A leucine in an arginine-rich loop is the landmark of this site on eL33, a large ribosomal subunit protein from the TACK group of archaea. A glycine and a second leucine follow it, and beside the loop lies a stretch of strand with more hydrophobic side chains. The binder is a helical minibinder of 93 residues.

Target sequence: MAMVVGKVLSFRLGLNRRYPKELLVKLGERESDVAKLVGKEVVVEDSHGNKYVGKVLKPHGKSGVAVVRFRKDLPGHVIGLDVKVLD

Starting binder: SEEALEIIERMLEAAMRLVEEVIELLGGDDEEALYILRQLLRTLRSMKRNLKDEDFEFIKIFVEVVLEELQDFKKEIRRYKRRRGDDDDDDDQ

A model of the two together, with the target as the first chain:
Amino acid sequence: MAMVVGKVLSFRLGLNRRYPKELLVKLGERESDVAKLVGKEVVVEDSHGNKYVGKVLKPHGKSGVAVVRFRKDLPGHVIGLDVKVLD
Amino acid sequence: SEEALEIIERMLEAAMRLVEEVIELLGGDDEEALYILRQLLRTLRSMKRNLKDEDFEFIKIFVEVVLEELQDFKKEIRRYKRRRGDDDDDDDQ
Repeated sequence: MAMVVGKVLSFRLGLNRRYPKELLVKLGERESDVAKLVGKEVVVEDSHGNKYVGKVLKPHGKSGVAVVRFRKDLPGHVIGLDVKVLD
Repeated sequence: SEEALEIIERMLEAAMRLVEEVIELLGGDDEEALYILRQLLRTLRSMKRNLKDEDFEFIKIFVEVVLEELQDFKKEIRRYKRRRGDDDDDDDQ
């Protein structure tokens, strides 16, 4: 099981839908951990079995948080859910 | 431990206060942003309510990220209002 598992933290905050479909996801402990994952796909699965697919765009800050763009808008209940990085 | 619990609780309270401040600053200018802010506040309240059963490491990271996002968003809101209002629609009422 060499899969990276992270957590959904929050939606990106911006005016006028500046960051549609973008969420912040904890994927590691430091910026370099995220940098290795840029371009990779991720999956969030909720307790109802819905799967949301996104892509790691870039590091956000220095604490292992990534910007992830999903294919569609996610519901608010995804905060705190596990995120799996696909290799 | 009991010290870690108190620290995390205070962090949650600080984040909740900042969310409320940003909601007030934003006002009715962006309904979608308001929806997201309300979801953050609901999440923070839930974490505080269930604190003894929560993962403190996760809460710490969550709060640190939320505080940074809120500070940045607050600056964006003030910049947006200044640009839109200061140029030609400033209502001096």

The landmark is target L13, and at the start binder L37 and L40 from helix 2 and L70 and F73 from helix 3 gather around it. On one side, binder F58 and F62 rest on target L9; on the other, binder D30, E76 and Y80 meet target L15. All structures and binding outcomes here are computed, not measured. Each trial mutates the best design so far, called the parent.

## Trial 1: L40I

For L40I, the model expects binding to rise. The leucine in helix 2 lies against target L13, whereas isoleucine only grazes target S10 and L13, and binder E69 loses its hydrogen bond to target H60. These contacts do not explain the gain. L40I is carried forward.

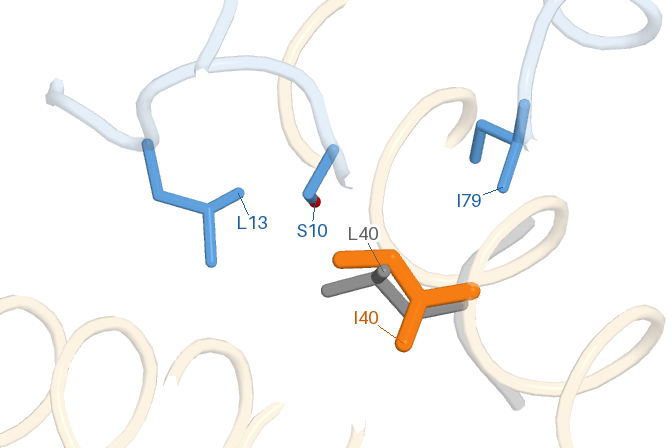
L40I with target S10, L13 and I79, showing the old side chain in gray, the new in orange and target residues in blue. Here and below, any dashes link polar atoms that lie close in one sampled model; the description keeps to bonds found in a majority of the models.

## Trial 2: I36L and F62M

The I36L/F62M variant is predicted to bind far more strongly than the parent. Binder residue 36 keeps target F11 but releases L13, and residue 62 keeps target L9 but releases I79. Binder E69 trades a hydrogen bond with the target L13 backbone for one with H60. The reshaped hydrophobic side chains may let the helices sit more comfortably, though neither can be credited alone. Both are kept.

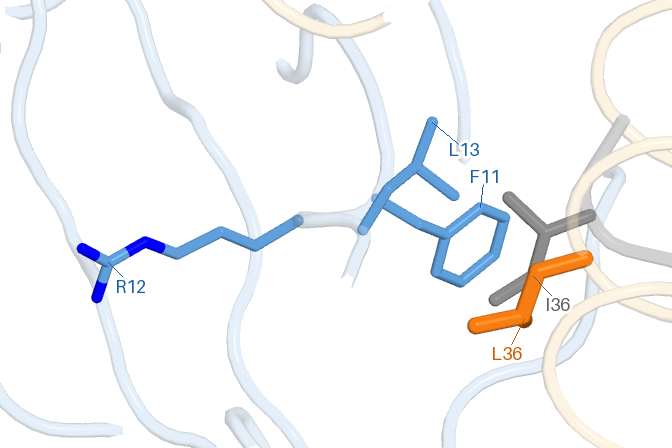
I36L beside target F11, R12 and L13.

## Trial 3: L37F, L70F and F73Y

Judged against the parent, the L37F/L70F/F73Y variant's modelled hold is far looser. All three original side chains reach target L13, and binder F73 also covers target G14 and L15. The variant cannot be placed reliably, so its contacts are unknown. Three larger side chains around one leucine plausibly overcrowd it. The parent stays.

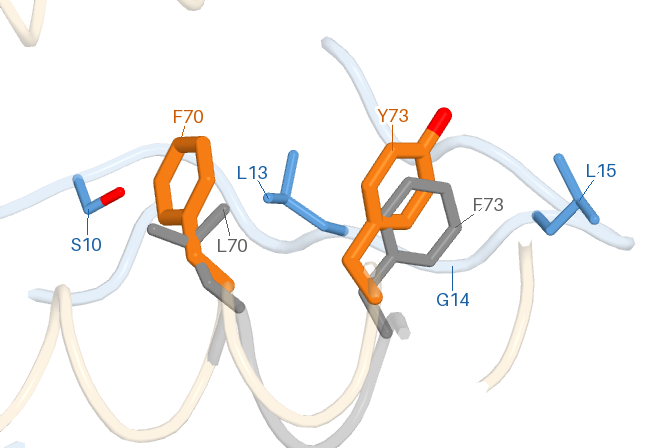
F73Y and L70F with target S10, L13, G14 and L15.

## Trial 4: L26G and E76A

Versus the parent, L26G with E76A is predicted to bind far worse. Binder E76 lies on target G14 and L15, hydrogen-bonds to the L15 backbone and forms a salt bridge with target R18; alanine merely brushes L15. Glycine removes binder L26's light touch on that leucine, and binder D30 loses its packing there too. Glycine could also weaken helix 1, so the cause is ambiguous. Neither is kept.

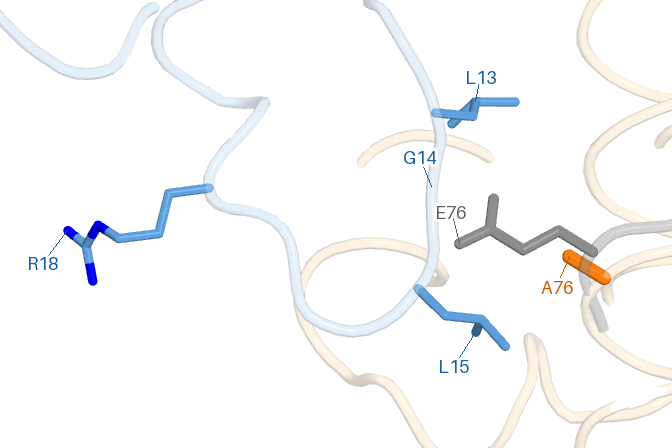
E76A with target L13, G14, L15 and R18.

## Trial 5: L37F, Q39S and F73I

For L37F, Q39S and F73I together, the model expects binding to fall sharply. In the parent, L37 meets target L13, Q39 meets target G76, and F73 spans target L13 to L15. No dependable complex emerges for the variant, which is dropped. Isoleucine may cover the loop less well than a flat ring, but the other mutations could matter as much.

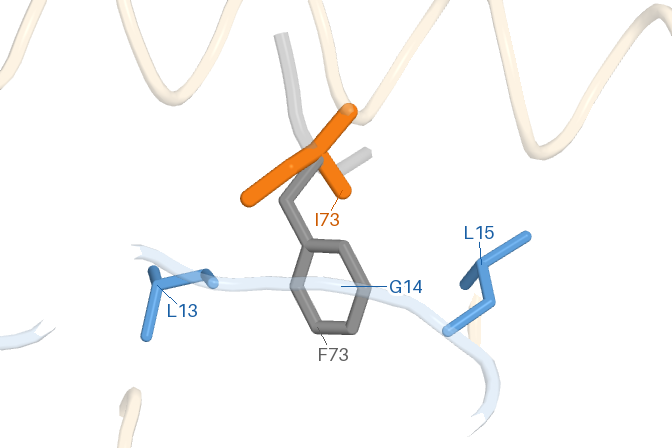
F73I against target L13, G14 and L15.

## Trial 6: I61F, F73S and Y80V

The I61F/F73S/Y80V variant is computed to bind far less strongly than the parent. Binder I61 normally rests on target L9 and K26, while binder F73 and Y80 share target L15. The variant's placement is uncertain, but losing two rings probably strips hydrophobic cover from the loop. The effect of the added ring cannot be separated, and all three mutations are discarded.

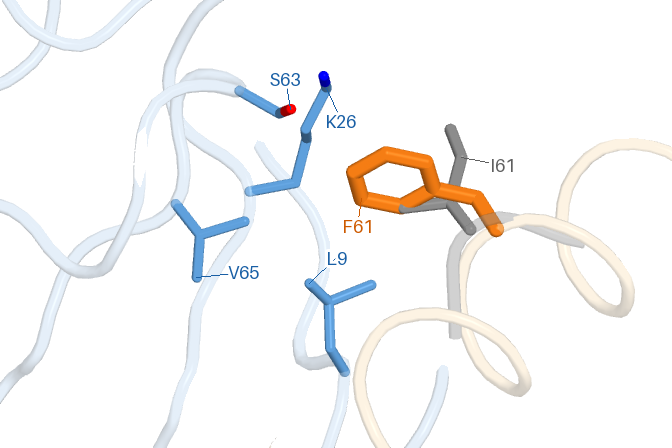
I61F near target L9, K26, S63 and V65.

## Trial 7: F58Y and F73P

With F58Y and F73P, the predicted hold is much looser than the parent's. Binder F58 sits on target K7, L9 and G80, and F73 on the target's leucine loop; the new contacts cannot be read with confidence. Proline is the likelier culprit, since it removes the ring and breaks a backbone hydrogen bond within helix 3. The parent is unchanged.

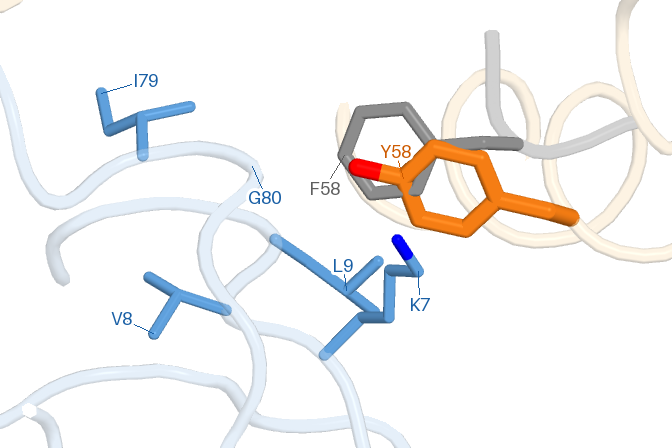
F58Y with target K7, V8, L9, I79 and G80.

## Trial 8: D30E

Versus the parent, D30E binds worse in the model. This binder loop residue still touches target L15 but loses its hydrogen bond to the N16 backbone, and binder E76 loses its salt bridge to target R18. New contacts, including binder E32 and L36 on target P20, do not compensate. With charge unchanged, the shorter reach of aspartate seems to suit this spot, and D30 stays.

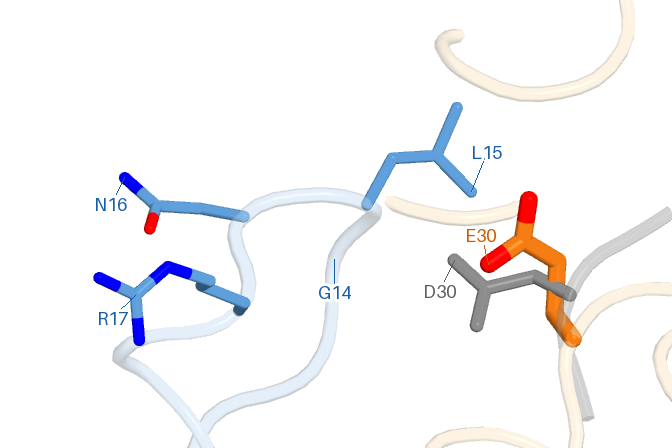
D30E beside target G14, L15, N16 and R17.

## Trial 9: F58Q, V65S and I77L

For F58Q, V65S and I77L, the model expects a steep fall in binding. Glutamine keeps target K7 but loses L9 and G80, and serine keeps target L9 but loses L24. Leucine meets target L15 more fully than isoleucine does. Putting two polar groups over the hydrophobic strand surface probably outweighs that. None is carried forward.

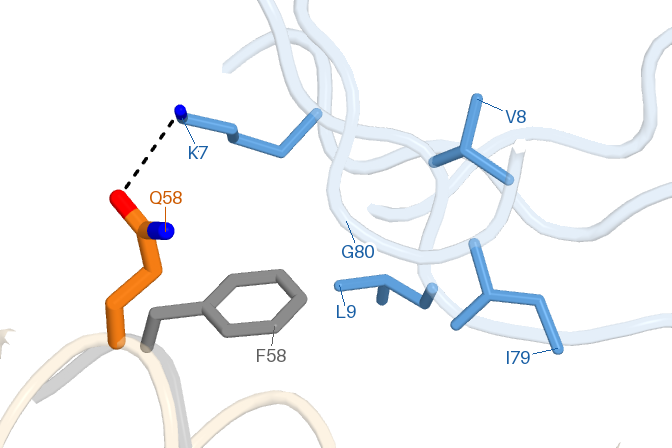
F58Q with target K7, V8, L9, I79 and G80.

## Trial 10: D30S, F58Y and Y80R

The D30S/F58Y/Y80R variant is predicted to bind much less strongly than the parent. Tyrosine keeps the contacts of binder F58 and adds hydrogen bonds to the backbone of target V8 and G80. Serine, however, loses the bond to target N16 and only skims L15, which arginine at binder position 80 still contacts. The links from binder E69 to target H60 and binder E76 to target R18 also go. The losses seem to dominate, and the parent stays.

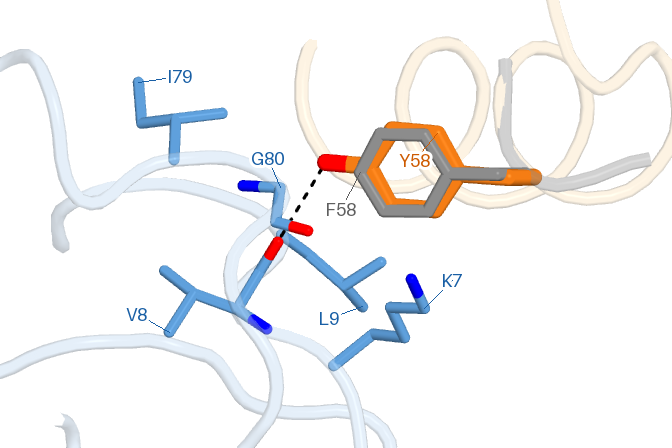
F58Y among target K7, V8, L9, I79 and G80.

## Trial 11: F58E, E69H and E76F

Against the parent, the F58E/E69H/E76F variant's computed hold is far looser. Parent E69 rests on target L24 and bonds to H60, between binder F58 on the strand and E76 on the loop. The variant has no trustworthy placement and is dropped. A carboxylate beside target L9 is plausibly costly, but three parts of the interface change at once.

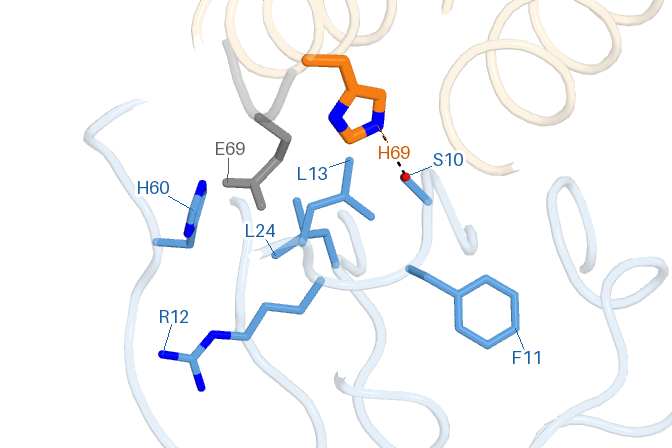
E69H with target S10, F11, R12, L13, L24 and H60.

## Trial 12: D30I, Q39S and E76I

Versus the parent, D30I with Q39S and E76I is expected to bind far worse. Isoleucine side chains cannot make the hydrogen bonds that binder D30 and E76 form with the backbone of target N16 and L15, and serine has less reach toward target G76. Those losses may contribute, though the modelled complex is too uncertain to show it. The mutations are discarded.

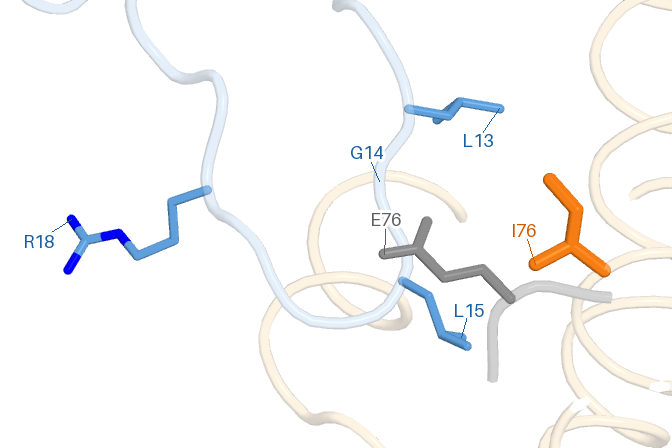
E76I near target L13, G14, L15 and R18.

## Trial 13: Y35R, Q39F and T43A

For Y35R, Q39F and T43A, the model expects binding to rise. Where binder Q39 meets only target G76, phenylalanine covers target F11, P75 and G76. Alanine preserves the contact with target I79, and arginine lightly reaches target D73 and L74, whereas tyrosine has no steady partner. The ring on a largely nonpolar patch is an attractive explanation, but it is not tested alone. All three join the parent.

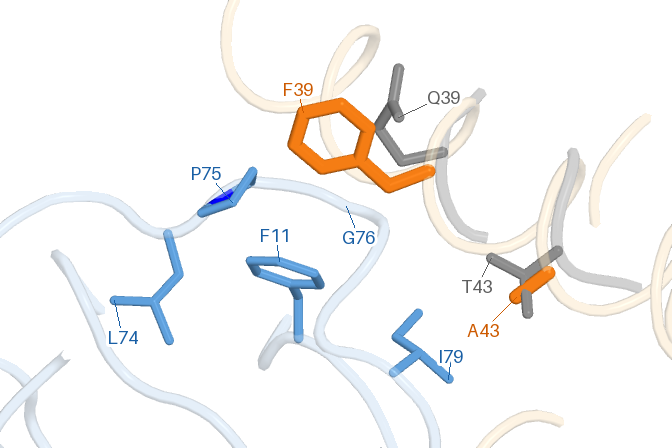
Q39F and T43A with target F11, L74, P75, G76 and I79.

## Trial 14: L26E

The L26E variant is predicted to bind far less strongly than the parent. Binder L26, in helix 1, only grazes target L15, yet with glutamate the model finds no reliable complex. So slight a contact hardly explains the loss; the leucine may instead support the binder's own packing behind the interface. That would also fit trial 4, which includes L26G. L26 stays.

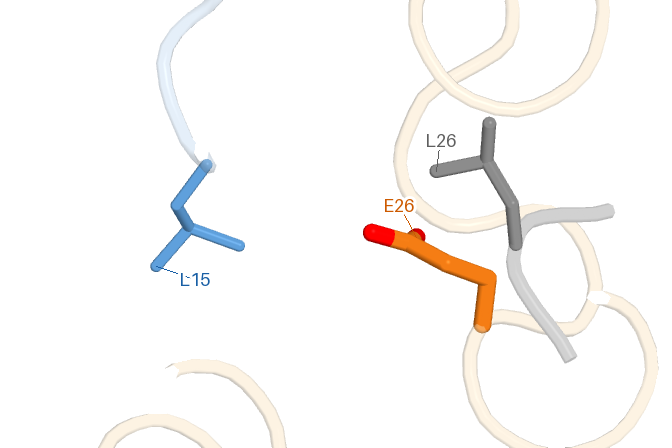
L26E beside target L15.

## Trial 15: L70K

Judged against the parent, L70K has a far looser predicted hold. Binder L70 makes only glancing contact with target L13, and the lysine's contacts cannot be established. A charge is probably hard to bury where the binder's helices and the target leucine meet. L70 is retained.

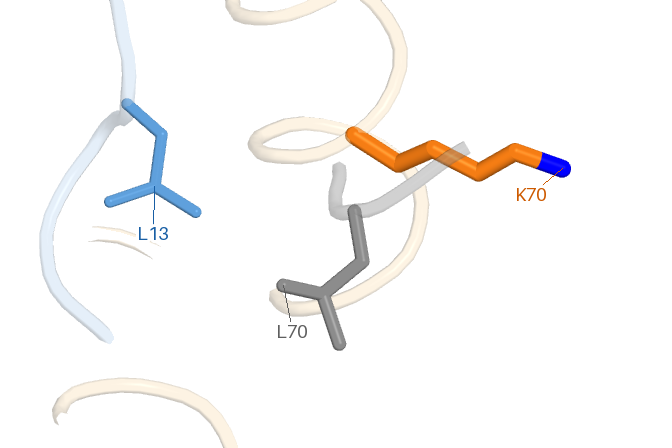
L70K, laid onto the earlier design's pose, with target L13.

## Trial 16: L37E and F58M

Versus the parent, L37E with F58M binds far worse in the model. Glutamate loses target L13, and methionine leaves target K7, L9 and G80 for K26. The binder shifts: its E32 takes over from D30 at target L15 and N16, giving up a salt bridge to target R17. Disturbing two hydrophobic anchors likely lets it slide. Neither mutation is kept.

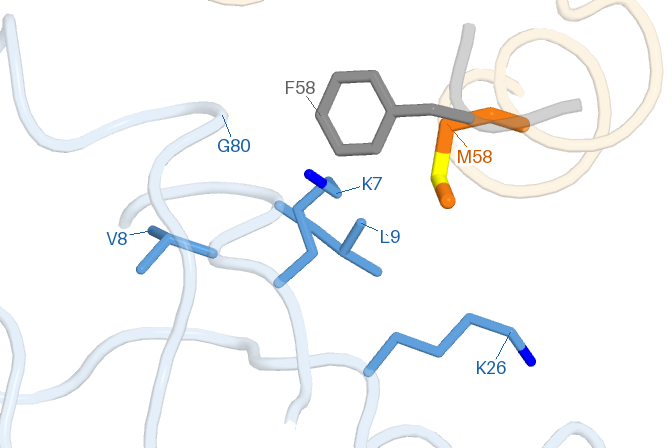
F58M with target K7, V8, L9, K26 and G80.

## Trial 17: I77V

For I77V, the model expects binding to stay about level. Valine, though smaller, settles against target L15, which isoleucine only brushes, and binder E69 gains a hydrogen bond to the target L13 backbone. Either branched hydrophobic residue appears adequate, and the parent keeps I77.

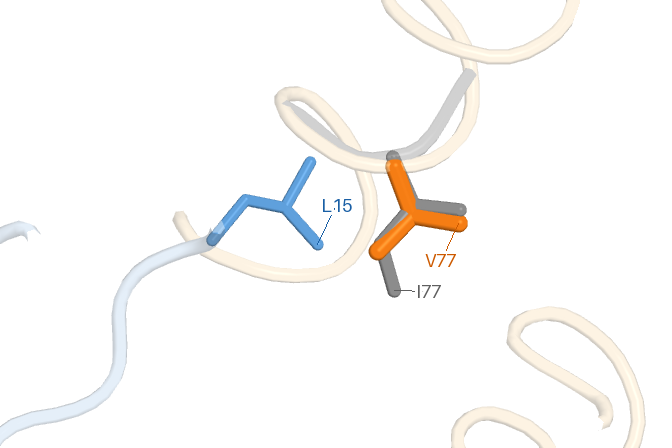
I77V next to target L15.

## Trial 18: V19A and F58Y

The V19A/F58Y variant is predicted to bind about as strongly as the parent. Binder residue 19 has no steady target contact in either form. Tyrosine again keeps the ring's contacts and bonds to the backbone of target V8 and G80, while binder E69 switches its hydrogen bond from target H60 to the L13 backbone. Tyrosine thus looks tolerated, pointing to its companion mutations in trials 7 and 10. The parent stays.

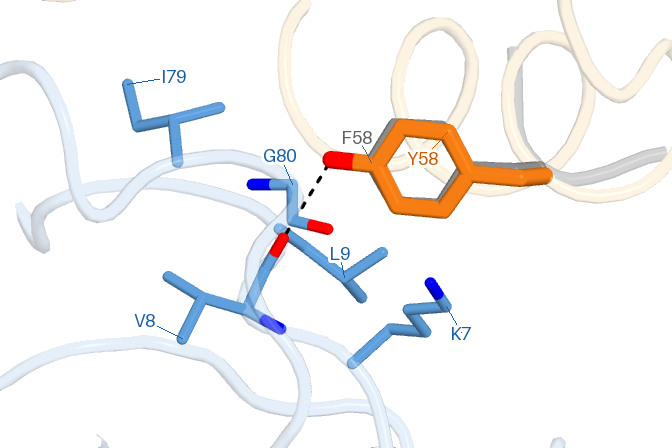
F58Y alongside target K7, V8, L9, I79 and G80.

## Trial 19: E76R

Against the parent, E76R's modelled hold is neither clearly firmer nor looser. Arginine gives up the hydrogen bond to target L15 and the salt bridge to R18, and only skims target L13, L15 and Y19. The contacts do not explain this tolerance. It suggests that binder E76 is dispensable in this parent, and cautions against blaming its loss for trials 4, 11 and 12. E76R is not adopted.

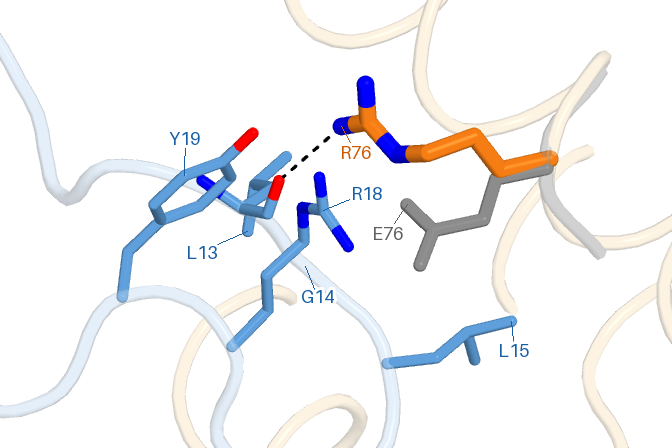
E76R with target L13, G14, L15, R18 and Y19.

## What the target wants

The best design comes from trial 13 and carries Y35R, I36L, Q39F, L40I, T43A and F62M. It is predicted to bind far better than the start, with a confidently modelled interface.

Final binder: SEEALEIIERMLEAAMRLVEEVIELLGGDDEEALRLLRFILRALRSMKRNLKDEDFEFIKIMVEVVLEELQDFKKEIRRYKRRRGDDDDDDDQ

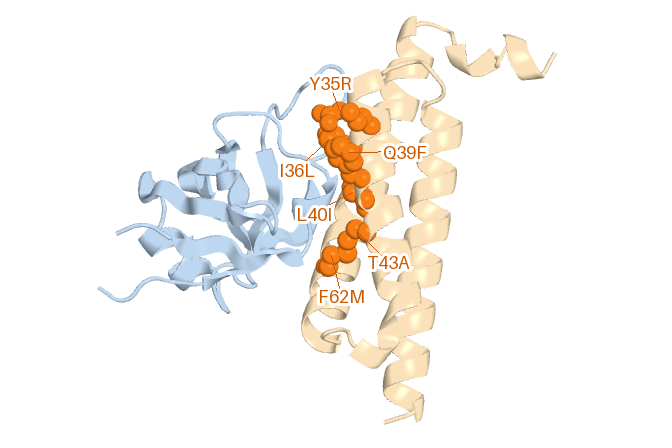
The final complex, with the target pale blue, the binder pale orange and side chains that differ from the start as orange spheres.

The predictions favor a continuous hydrophobic face on helices 2 and 3. Around target L13, that means aliphatic binder residues at 37, 40 and 70, with F73 lying along the loop. Over the strands, it means phenylalanine or tyrosine at binder 58, with I61, M62 and V65 covering target L9 and L24. Binder L36, F39 and A43 extend the face across target F11, P75, G76 and I79, although these three and M62 are supported only in combination with other mutations.

At the rim, the predictions favor a short aspartate at binder 30 for the target N16 backbone, and leucine at binder 26 despite its slight contact. The best design also pairs binder E32, E69 and Y80 with target R17, H60 and L15 respectively, though none is tested alone. Binder 76 tolerates arginine and 77 tolerates valine.

The predictions disfavor glutamate at binder 26 and lysine at 70, along with combinations that replace F73, add bulk around target L13, or put glutamate, glutamine or serine in place of the hydrophobic anchors. Extra hydrogen bonds do not by themselves promise stronger predicted binding; well-fitted nonpolar packing appears to be the better guide.